Substitutions in a minibinder against an HTH arsR-type domain-containing protein

The target is an HTH arsR-type domain-containing protein from a Candidatus Bathyarchaeota archaeon.

Target sequence: MQQNDLSSNSKLYDMLSERIFSALSSKTRLEILRILSAKPGSVIQILDELKKRDYGIKYRESVYRALEKLVAAGLVEKYYDKEERGIKYRLVKTKLEIDFQTGRIS

Starting binder sequence: SLEEFALILGFYYQLYRLLLSAGGSYSNMTDKQKELYDKGNSAFDRFQKGEISEDEFDEELFEIEDEIDAL

The two are predicted to dock like this:
Amino acid sequence: MQQNDLSSNSKLYDMLSERIFSALSSKTRLEILRILSAKPGSVIQILDELKKRDYGIKYRESVYRALEKLVAAGLVEKYYDKEERGIKYRLVKTKLEIDFQTGRIS
Amino acid sequence: SLEEFALILGFYYQLYRLLLSAGGSYSNMTDKQKELYDKGNSAFDRFQKGEISEDEFDEELFEIEDEIDAL
Repeated sequence: MQQNDLSSNSKLYDMLSERIFSALSSKTRLEILRILSAKPGSVIQILDELKKRDYGIKYRESVYRALEKLVAAGLVEKYYDKEERGIKYRLVKTKLEIDFQTGRIS
Repeated sequence: SLEEFALILGFYYQLYRLLLSAGGSYSNMTDKQKELYDKGNSAFDRFQKGEISEDEFDEELFEIEDEIDAL
């Protein structure tokens, strides 16, 4: 069950935001976040960087799906890069802060 | 490492999702949910025994997560 619509948000639900928690509970997604902390990248560029950093063998489709989960969690955004004529991904932020009094993640 | 911790946390989280959807009991799971739950435990067991690598376990878990998301 996802926390959706039981009334107003509670700070416990905000602190334990399942979407963000789920997105961060993955070796591959954390590896991708580390790569994006240096610079934006396309799926292929991120895949190449994973190989260069010896993060294990990944497949293009797996990287794409991981990136889309990070986008859905609001940690990554995708955009069109005019110079490279393709979709690229970049971090929305490099740090998360949790305010335990309000339950807000920022 | 943090990535290794996240892998193990992700494993337990996926099994938790399946249990929660079934009211906390394996016996209440659908056939597909039981299949995914058993696949997860098998992958973890093989990883602990050294039969698959950390990266192989991560890949199996990633596929299980996708199938759970599709339920």

All the structures and outcomes here come from computation, and none from experiment.

Step 1. We begin with p.Phe5Leu, in the binder's first helix, where Phe5 makes no lasting contact with the target. Binding with p.Phe5Leu is predicted to hold. Leu5 makes no lasting contact either, which probably explains the tolerance, although binder Leu7 slips off target Lys27. The starting design remains the parent, meaning the best design so far.

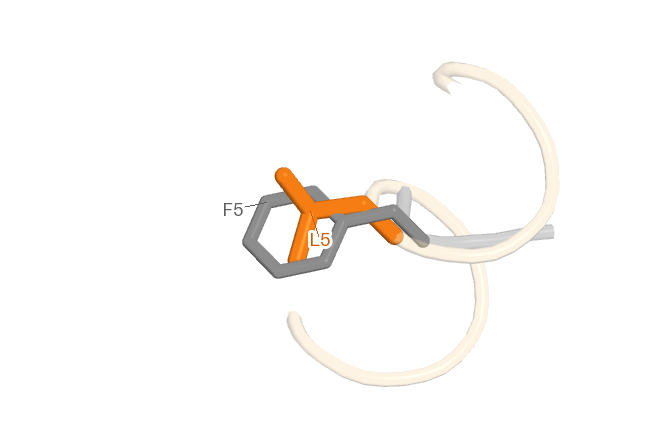
Close-up of p.Phe5Leu, with the old side chain gray and the new one orange; target residues, otherwise blue, are too distant to be drawn. Only one of the repeated predictions is pictured each time, with dashes for its possible hydrogen bonds; the text follows the consensus of the predictions, so the two can differ.

Step 2. In the third helix, p.Glu65Ser replaces a glutamate that forms a salt bridge with target Arg29 and rests against Lys69. The substitution is a large predicted loss for binding. The variant cannot be placed reliably on the target, plausibly because a short, neutral serine cannot pair with those basic side chains. Glu65 stays.

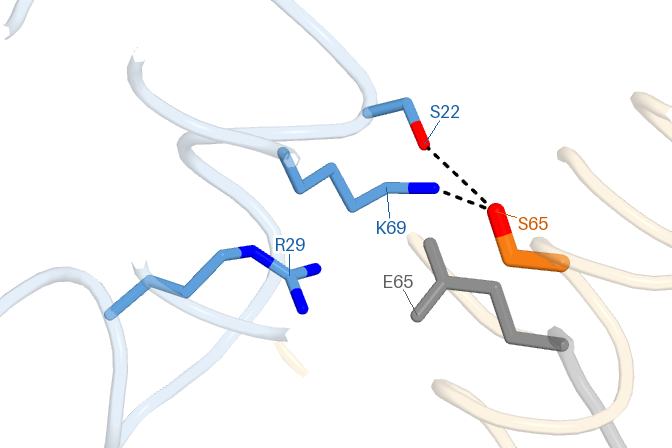
The site of p.Glu65Ser, with target Ser22, Arg29 and Lys69.

Step 3. Back in the first helix, p.Ala6Tyr enlarges a residue that sits against target Ser25, Ser26 and Leu30. This variant is expected to bind less avidly than the parent. Its position on the target is uncertain; a space that suits a methyl group may be too tight for an aromatic ring. We keep Ala6.

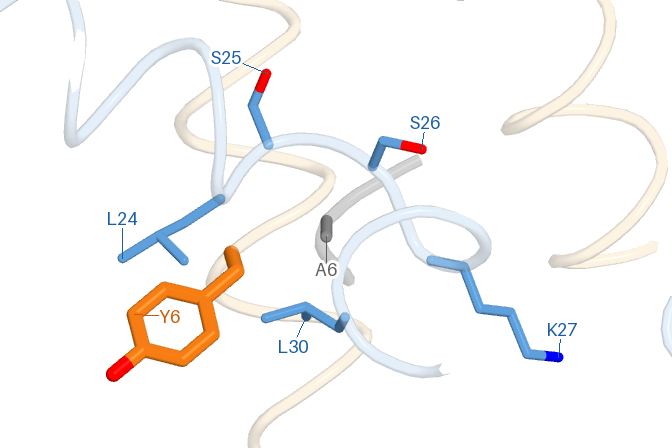
The site of p.Ala6Tyr, with target Leu24 through Lys27 and Leu30.

Step 4. Now p.Tyr13Ile and p.Asp55Asn come together. Binder Tyr13, in the first helix, hydrogen-bonds to target Glu18 and touches Phe21 and Ser22. Binder Asp55, in the third, forms salt bridges with target Lys27 and Lys58 but lies near the like-charged Glu31. Once the pair is adopted, the binder is predicted to bind more tightly. Ile13 only grazes target Ser22 and Ser25, while Asn55 hydrogen-bonds to target Lys27. Contacts shift elsewhere too: binder Phe62 trades target Arg65 for Thr28 and Ile57. Relief of charge repulsion may help, but this step cannot separate the substitutions. Both enter the parent.

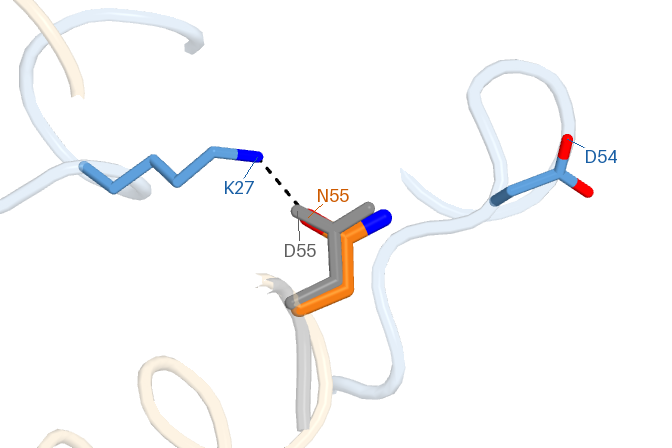
The site of p.Asp55Asn, with target Lys27 and Asp54 and the old binder laid onto the new pose.

Step 5. Next come p.Glu3Tyr and p.Ala6His, in the first helix. Binder Glu3 touches target Lys27 and pairs with Arg34, while binder Ala6 meets target Ser25 and Leu30. The prediction for the pair: a much worse binder. No dependable bound structure emerges. Losing the salt bridge, crowding position 6, or both could be responsible, and neither substitution is kept.

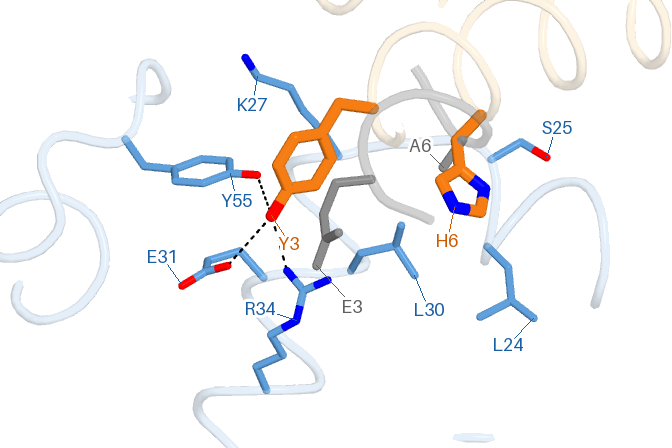
The sites of p.Glu3Tyr and p.Ala6His, with target residues including Ser25, Lys27, Leu30 and Arg34.

Step 6. Here p.Leu2Tyr accompanies p.Asp58Gln. Binder Leu2, in the first helix, leans on target Leu30; binder Asp58, in the third, touches target Lys27 and hydrogen-bonds to Thr28. According to the structural model, the pair greatly decreases binding. The complex is too uncertain to read contacts from. Either larger side chain might spoil a close fit, and the parent stands.

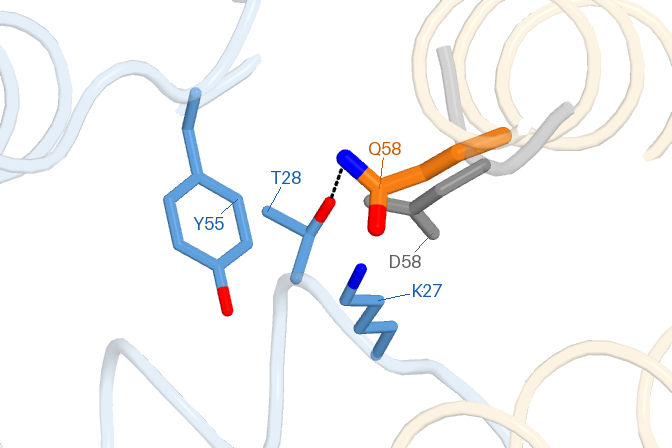
The site of p.Asp58Gln, with target Lys27, Thr28 and Tyr55.

Step 7. With p.Glu65Trp we return to the glutamate that now forms salt bridges with target Arg29 and Lys69. Predicted binding worsens sharply, and the variant finds no convincing placement. Since small serine and bulky tryptophan both do badly here, the missing negative charge is the likeliest common cause. Glu65 is retained.

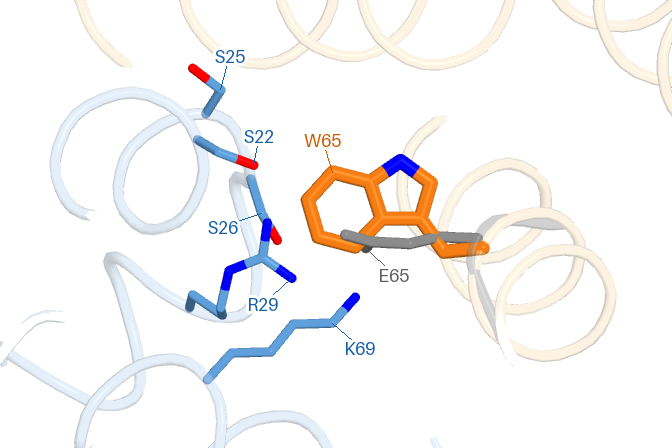
The p.Glu65Trp variant laid onto the earlier design's pose, with target residues including Arg29 and Lys69.

Step 8. In the first helix, p.Gly10Arg adds a side chain where glycine just brushes target Ser25. This is a heavy loss for computed binding, with no trustworthy complex to inspect. Arginine may be too long, or its positive charge may be unwelcome near target Lys27. The parent is unchanged.

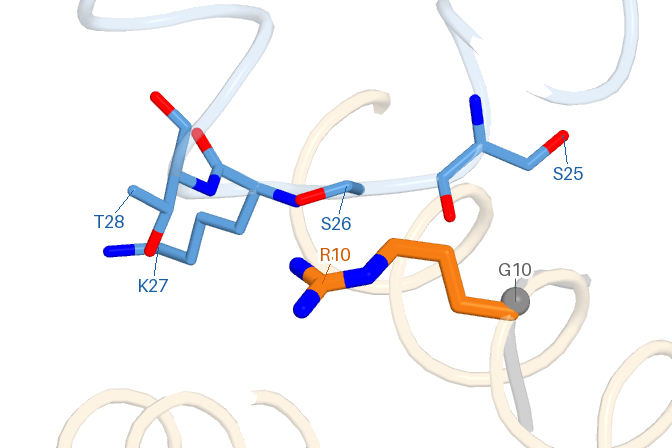
The p.Gly10Arg variant laid onto the earlier design's pose, with target Ser25 through Thr28.

Step 9. The reversion p.Asn55Asp changes the residue that hydrogen-bonds to target Lys27, leaving binder Ile13 in place. The variant is expected to bind less avidly than the parent. Binder Asp55 and Glu54 both form salt bridges with that lysine, yet binder Phe62 loses target Ile57. This isolates a benefit of Asn55, which we keep. Perhaps the neutral amide lets the helix settle into better packing.

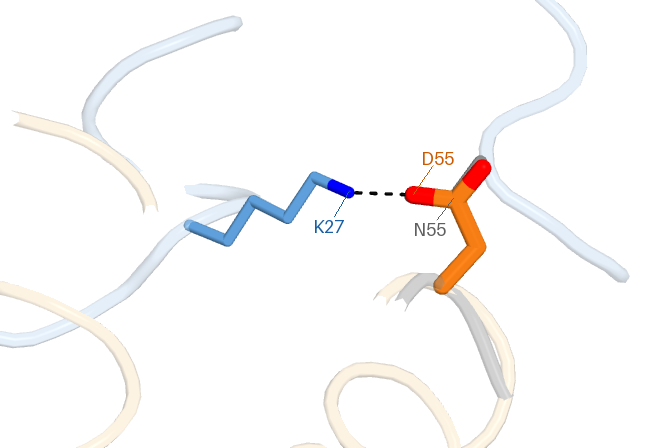
The site of p.Asn55Asp, with target Lys27 and the old binder laid onto the new pose.

Step 10. With p.Glu3Asp we shorten the acid that touches target Lys27 and pairs with Arg34. Once this variant is adopted, the modelled binder holds the target more tightly. Asp3 preserves those interactions and comes near the like-charged target Glu31, so the contacts do not explain the gain. Asp3 joins the parent.

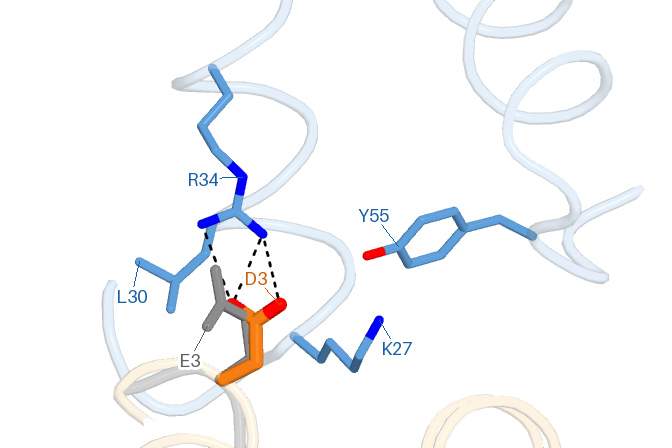
The site of p.Glu3Asp, with target Lys27, Leu30, Arg34 and Tyr55.

Step 11. In the third helix, p.Phe62Asp removes a ring nestled among target Thr28, Ile57, Ser62 and Ala66. The computed result: a worse binder. Asp62 makes only glancing contact with target Ser26 and Thr28, and binder Glu59 leaves target Gly56. A small, charged group probably leaves this partly hydrophobic patch uncovered. Phe62 stays.

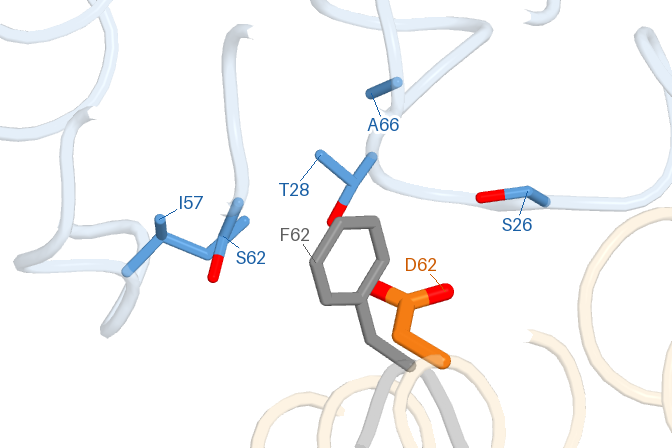
The site of p.Phe62Asp, with target Ser26, Thr28, Ile57, Ser62 and Ala66.

Step 12. Now take p.Asp3Val with p.Ile13Gln. Binder Asp3 touches target Lys27 and pairs with Arg34, while binder Ile13 skims target Ser25. In the structural model, the pair strongly decreases binding. Val3 still meets target Lys27 and Gln13 reaches target Ser22, but the salt bridge is gone and binder Leu2 loses target Leu30. The missing acid is a reasonable suspect, though its effect is not isolated. Both substitutions are dropped.

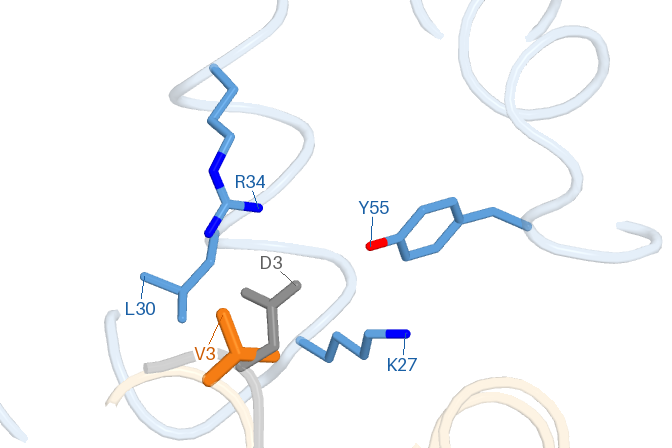
The site of p.Asp3Val, with target Lys27, Leu30, Arg34 and Tyr55.

Step 13. In the third helix, p.Glu59Leu replaces an acid lying against Gly56 in a target loop. Binding with p.Glu59Leu is predicted to improve. Leu59 touches the same glycine. The glutamate has no salt bridge to the target there, so a nonpolar side chain may cover that surface at a lower cost in shedding water. Leu59 is carried forward.

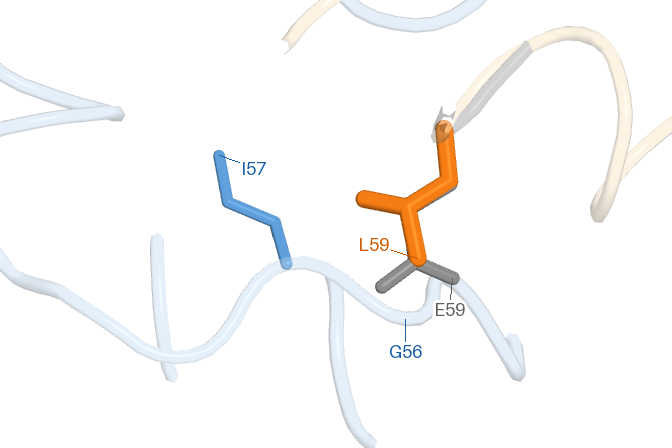
The site of p.Glu59Leu, with target Gly56 and Ile57.

Step 14. With p.Gly10Gln we revisit the glycine that scarcely reaches target Ser25. The substitution is a predicted gain for binding. Gln10 lies against target Ser25 and Ser26. Target Lys27 gains a salt bridge from binder Asp3 and contact with binder Leu7, though its backbone loses a hydrogen bond to binder Asp58. Glutamine seems to fill available space without arginine's charge or extra length, and it enters the parent.

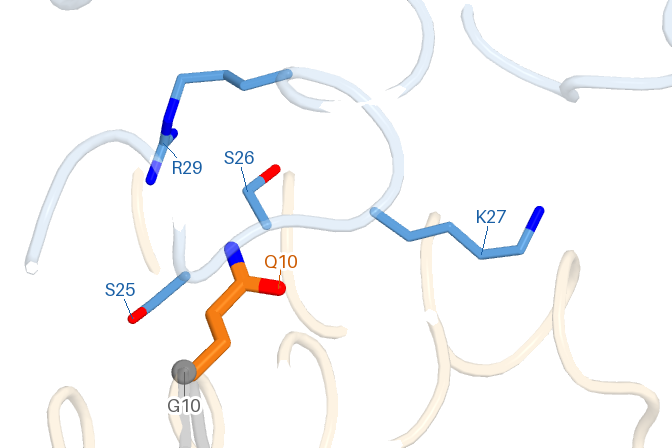
The site of p.Gly10Gln, with target Ser25, Ser26, Lys27 and Arg29.

Step 15. Next, p.Asn55Arg replaces the amide that now hydrogen-bonds to target Lys27 and the backbone of target Asp54. This variant is expected to bind far less avidly than the parent. Arg55 loses those bonds and puts a positive charge beside the lysine, which probably repels it. With either charge faring worse here, we keep neutral Asn55.

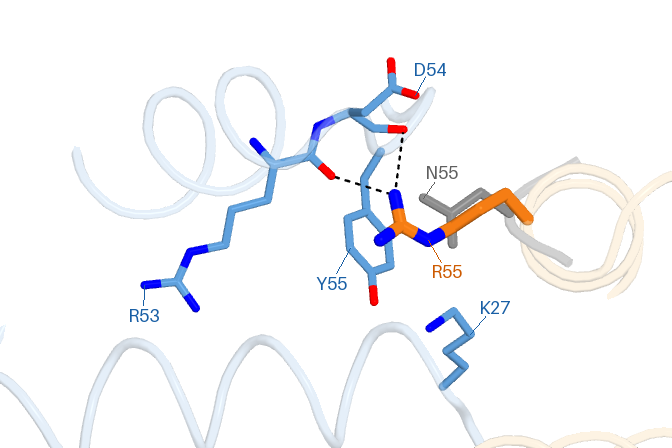
The site of p.Asn55Arg, with target Lys27, Arg53, Asp54 and Tyr55.

Step 16. In the first helix, p.Leu7Phe changes a side chain resting on target Lys27. Once phenylalanine is in place, the binder is predicted to bind much more loosely. Phe7 still touches the lysine, binder Glu54 lets go of it, and binder Asp58 regains a hydrogen bond to its backbone. The ring may crowd this site, but these modest shifts do not account for so large a loss. Leu7 stays.

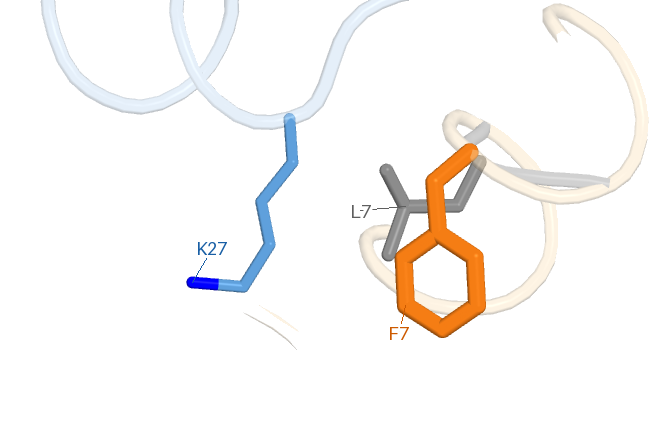
The site of p.Leu7Phe, with target Lys27.

Step 17. The reversion p.Asp3Glu lengthens the acid that now pairs with target Lys27 and Arg34. The prediction for p.Asp3Glu: a worse binder. Glu3 keeps the salt bridge to target Arg34 but merely touches Lys27. That may contribute, although aspartate wins step 10 without the lysine bridge, so its shorter, less flexible chain could also matter. Asp3 is retained.

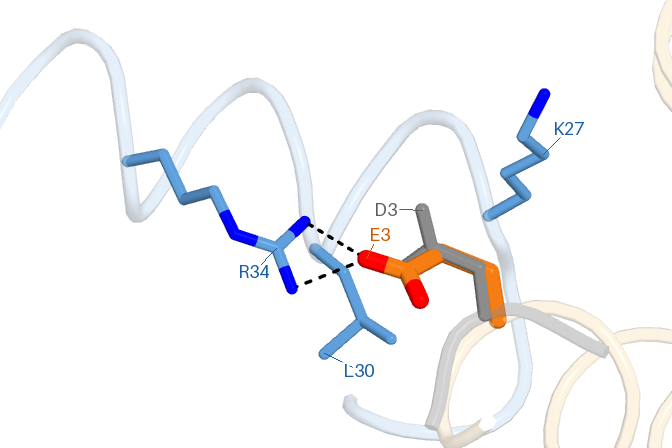
The site of p.Asp3Glu, with target Lys27, Leu30 and Arg34.

Step 18. In the third helix, p.Asp58Asn comes with p.Asp66Tyr. Binder Asp58 touches target Lys27 and hydrogen-bonds to the side chain and backbone of Thr28; binder Asp66 pairs with target Arg65. According to the model, the pair decreases binding. Asn58 loses the backbone bond, Tyr66 touches the arginine without a salt bridge, and binder Asp3 loses its bridge to target Lys27. Removing either acid could be the cause, and both acids stay.

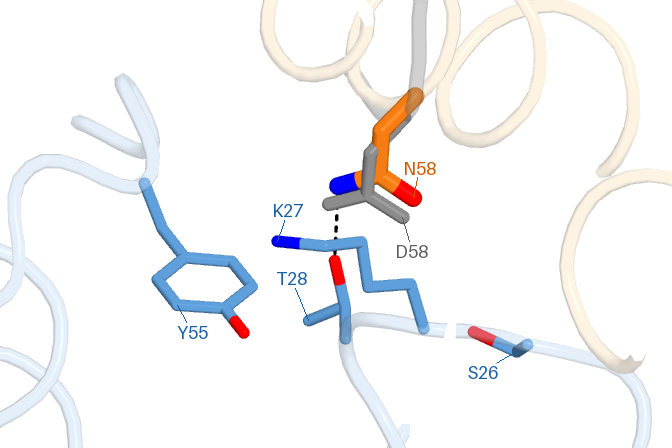
The site of p.Asp58Asn, with target Ser26, Lys27, Thr28 and Tyr55.

Step 19. With p.Phe62Arg we replace the ring lying among target Thr28, Ile57, Ser62 and Ala66. Predicted binding worsens greatly, and no reliable bound arrangement is found. Together with the aspartate result, this suggests that the patch prefers a hydrophobic group to either charge. Phe62 remains.

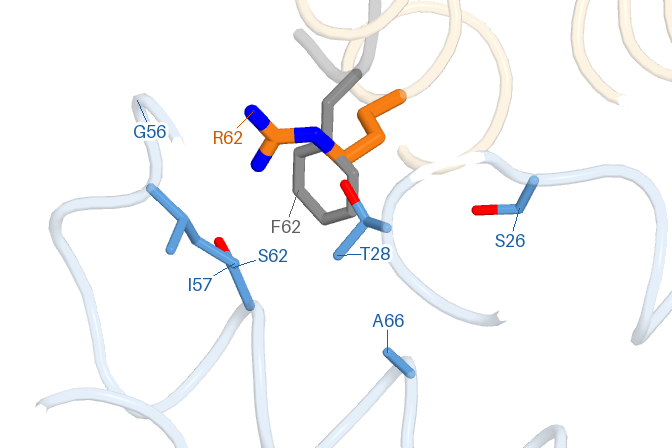
The site of p.Phe62Arg, with target residues including Thr28, Ile57, Ser62 and Ala66.

The best design is therefore the one from step 14, carrying p.Glu3Asp, p.Gly10Gln, p.Tyr13Ile, p.Asp55Asn and p.Glu59Leu. Its interface is modelled with confidence, and its predicted binding is far better than that of the starting design.

Final binder sequence: SLDEFALILQFYIQLYRLLLSAGGSYSNMTDKQKELYDKGNSAFDRFQKGEISENEFDLELFEIEDEIDAL

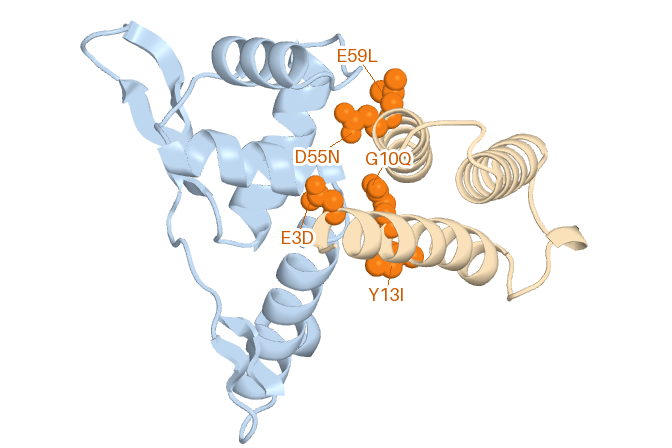
The whole final complex, with the target pale blue, the binder pale orange and the side chains that differ from the start as orange spheres.

So what does this target want? Along the binder's first helix, the predictions favor a short acid at position 3, facing target Lys27 and Arg34, with a small Ala6 and a neutral Gln10 against target Ser25 and Ser26. They prefer leucine to phenylalanine at position 7, while position 5 accepts either. The separate contributions of binder Leu2 and Ile13 remain unresolved.

Along the third helix, they favor a neutral amide at position 55 for target Lys27, leucine at 59 against target Gly56, and a hydrophobic ring at 62 over target Thr28, Ile57 and Ala66. They strongly favor an acid at 65, between target Arg29 and Lys69. Binder Asp58 and Asp66 also look worth keeping, though that evidence comes only from paired substitutions.

The predictions argue against bulk at position 6, arginine at 10, a charge at 55 or 62, and losing the acid at 65. Basic as this surface is, they favor acids only at particular sites, with neutral, well-fitting side chains between them.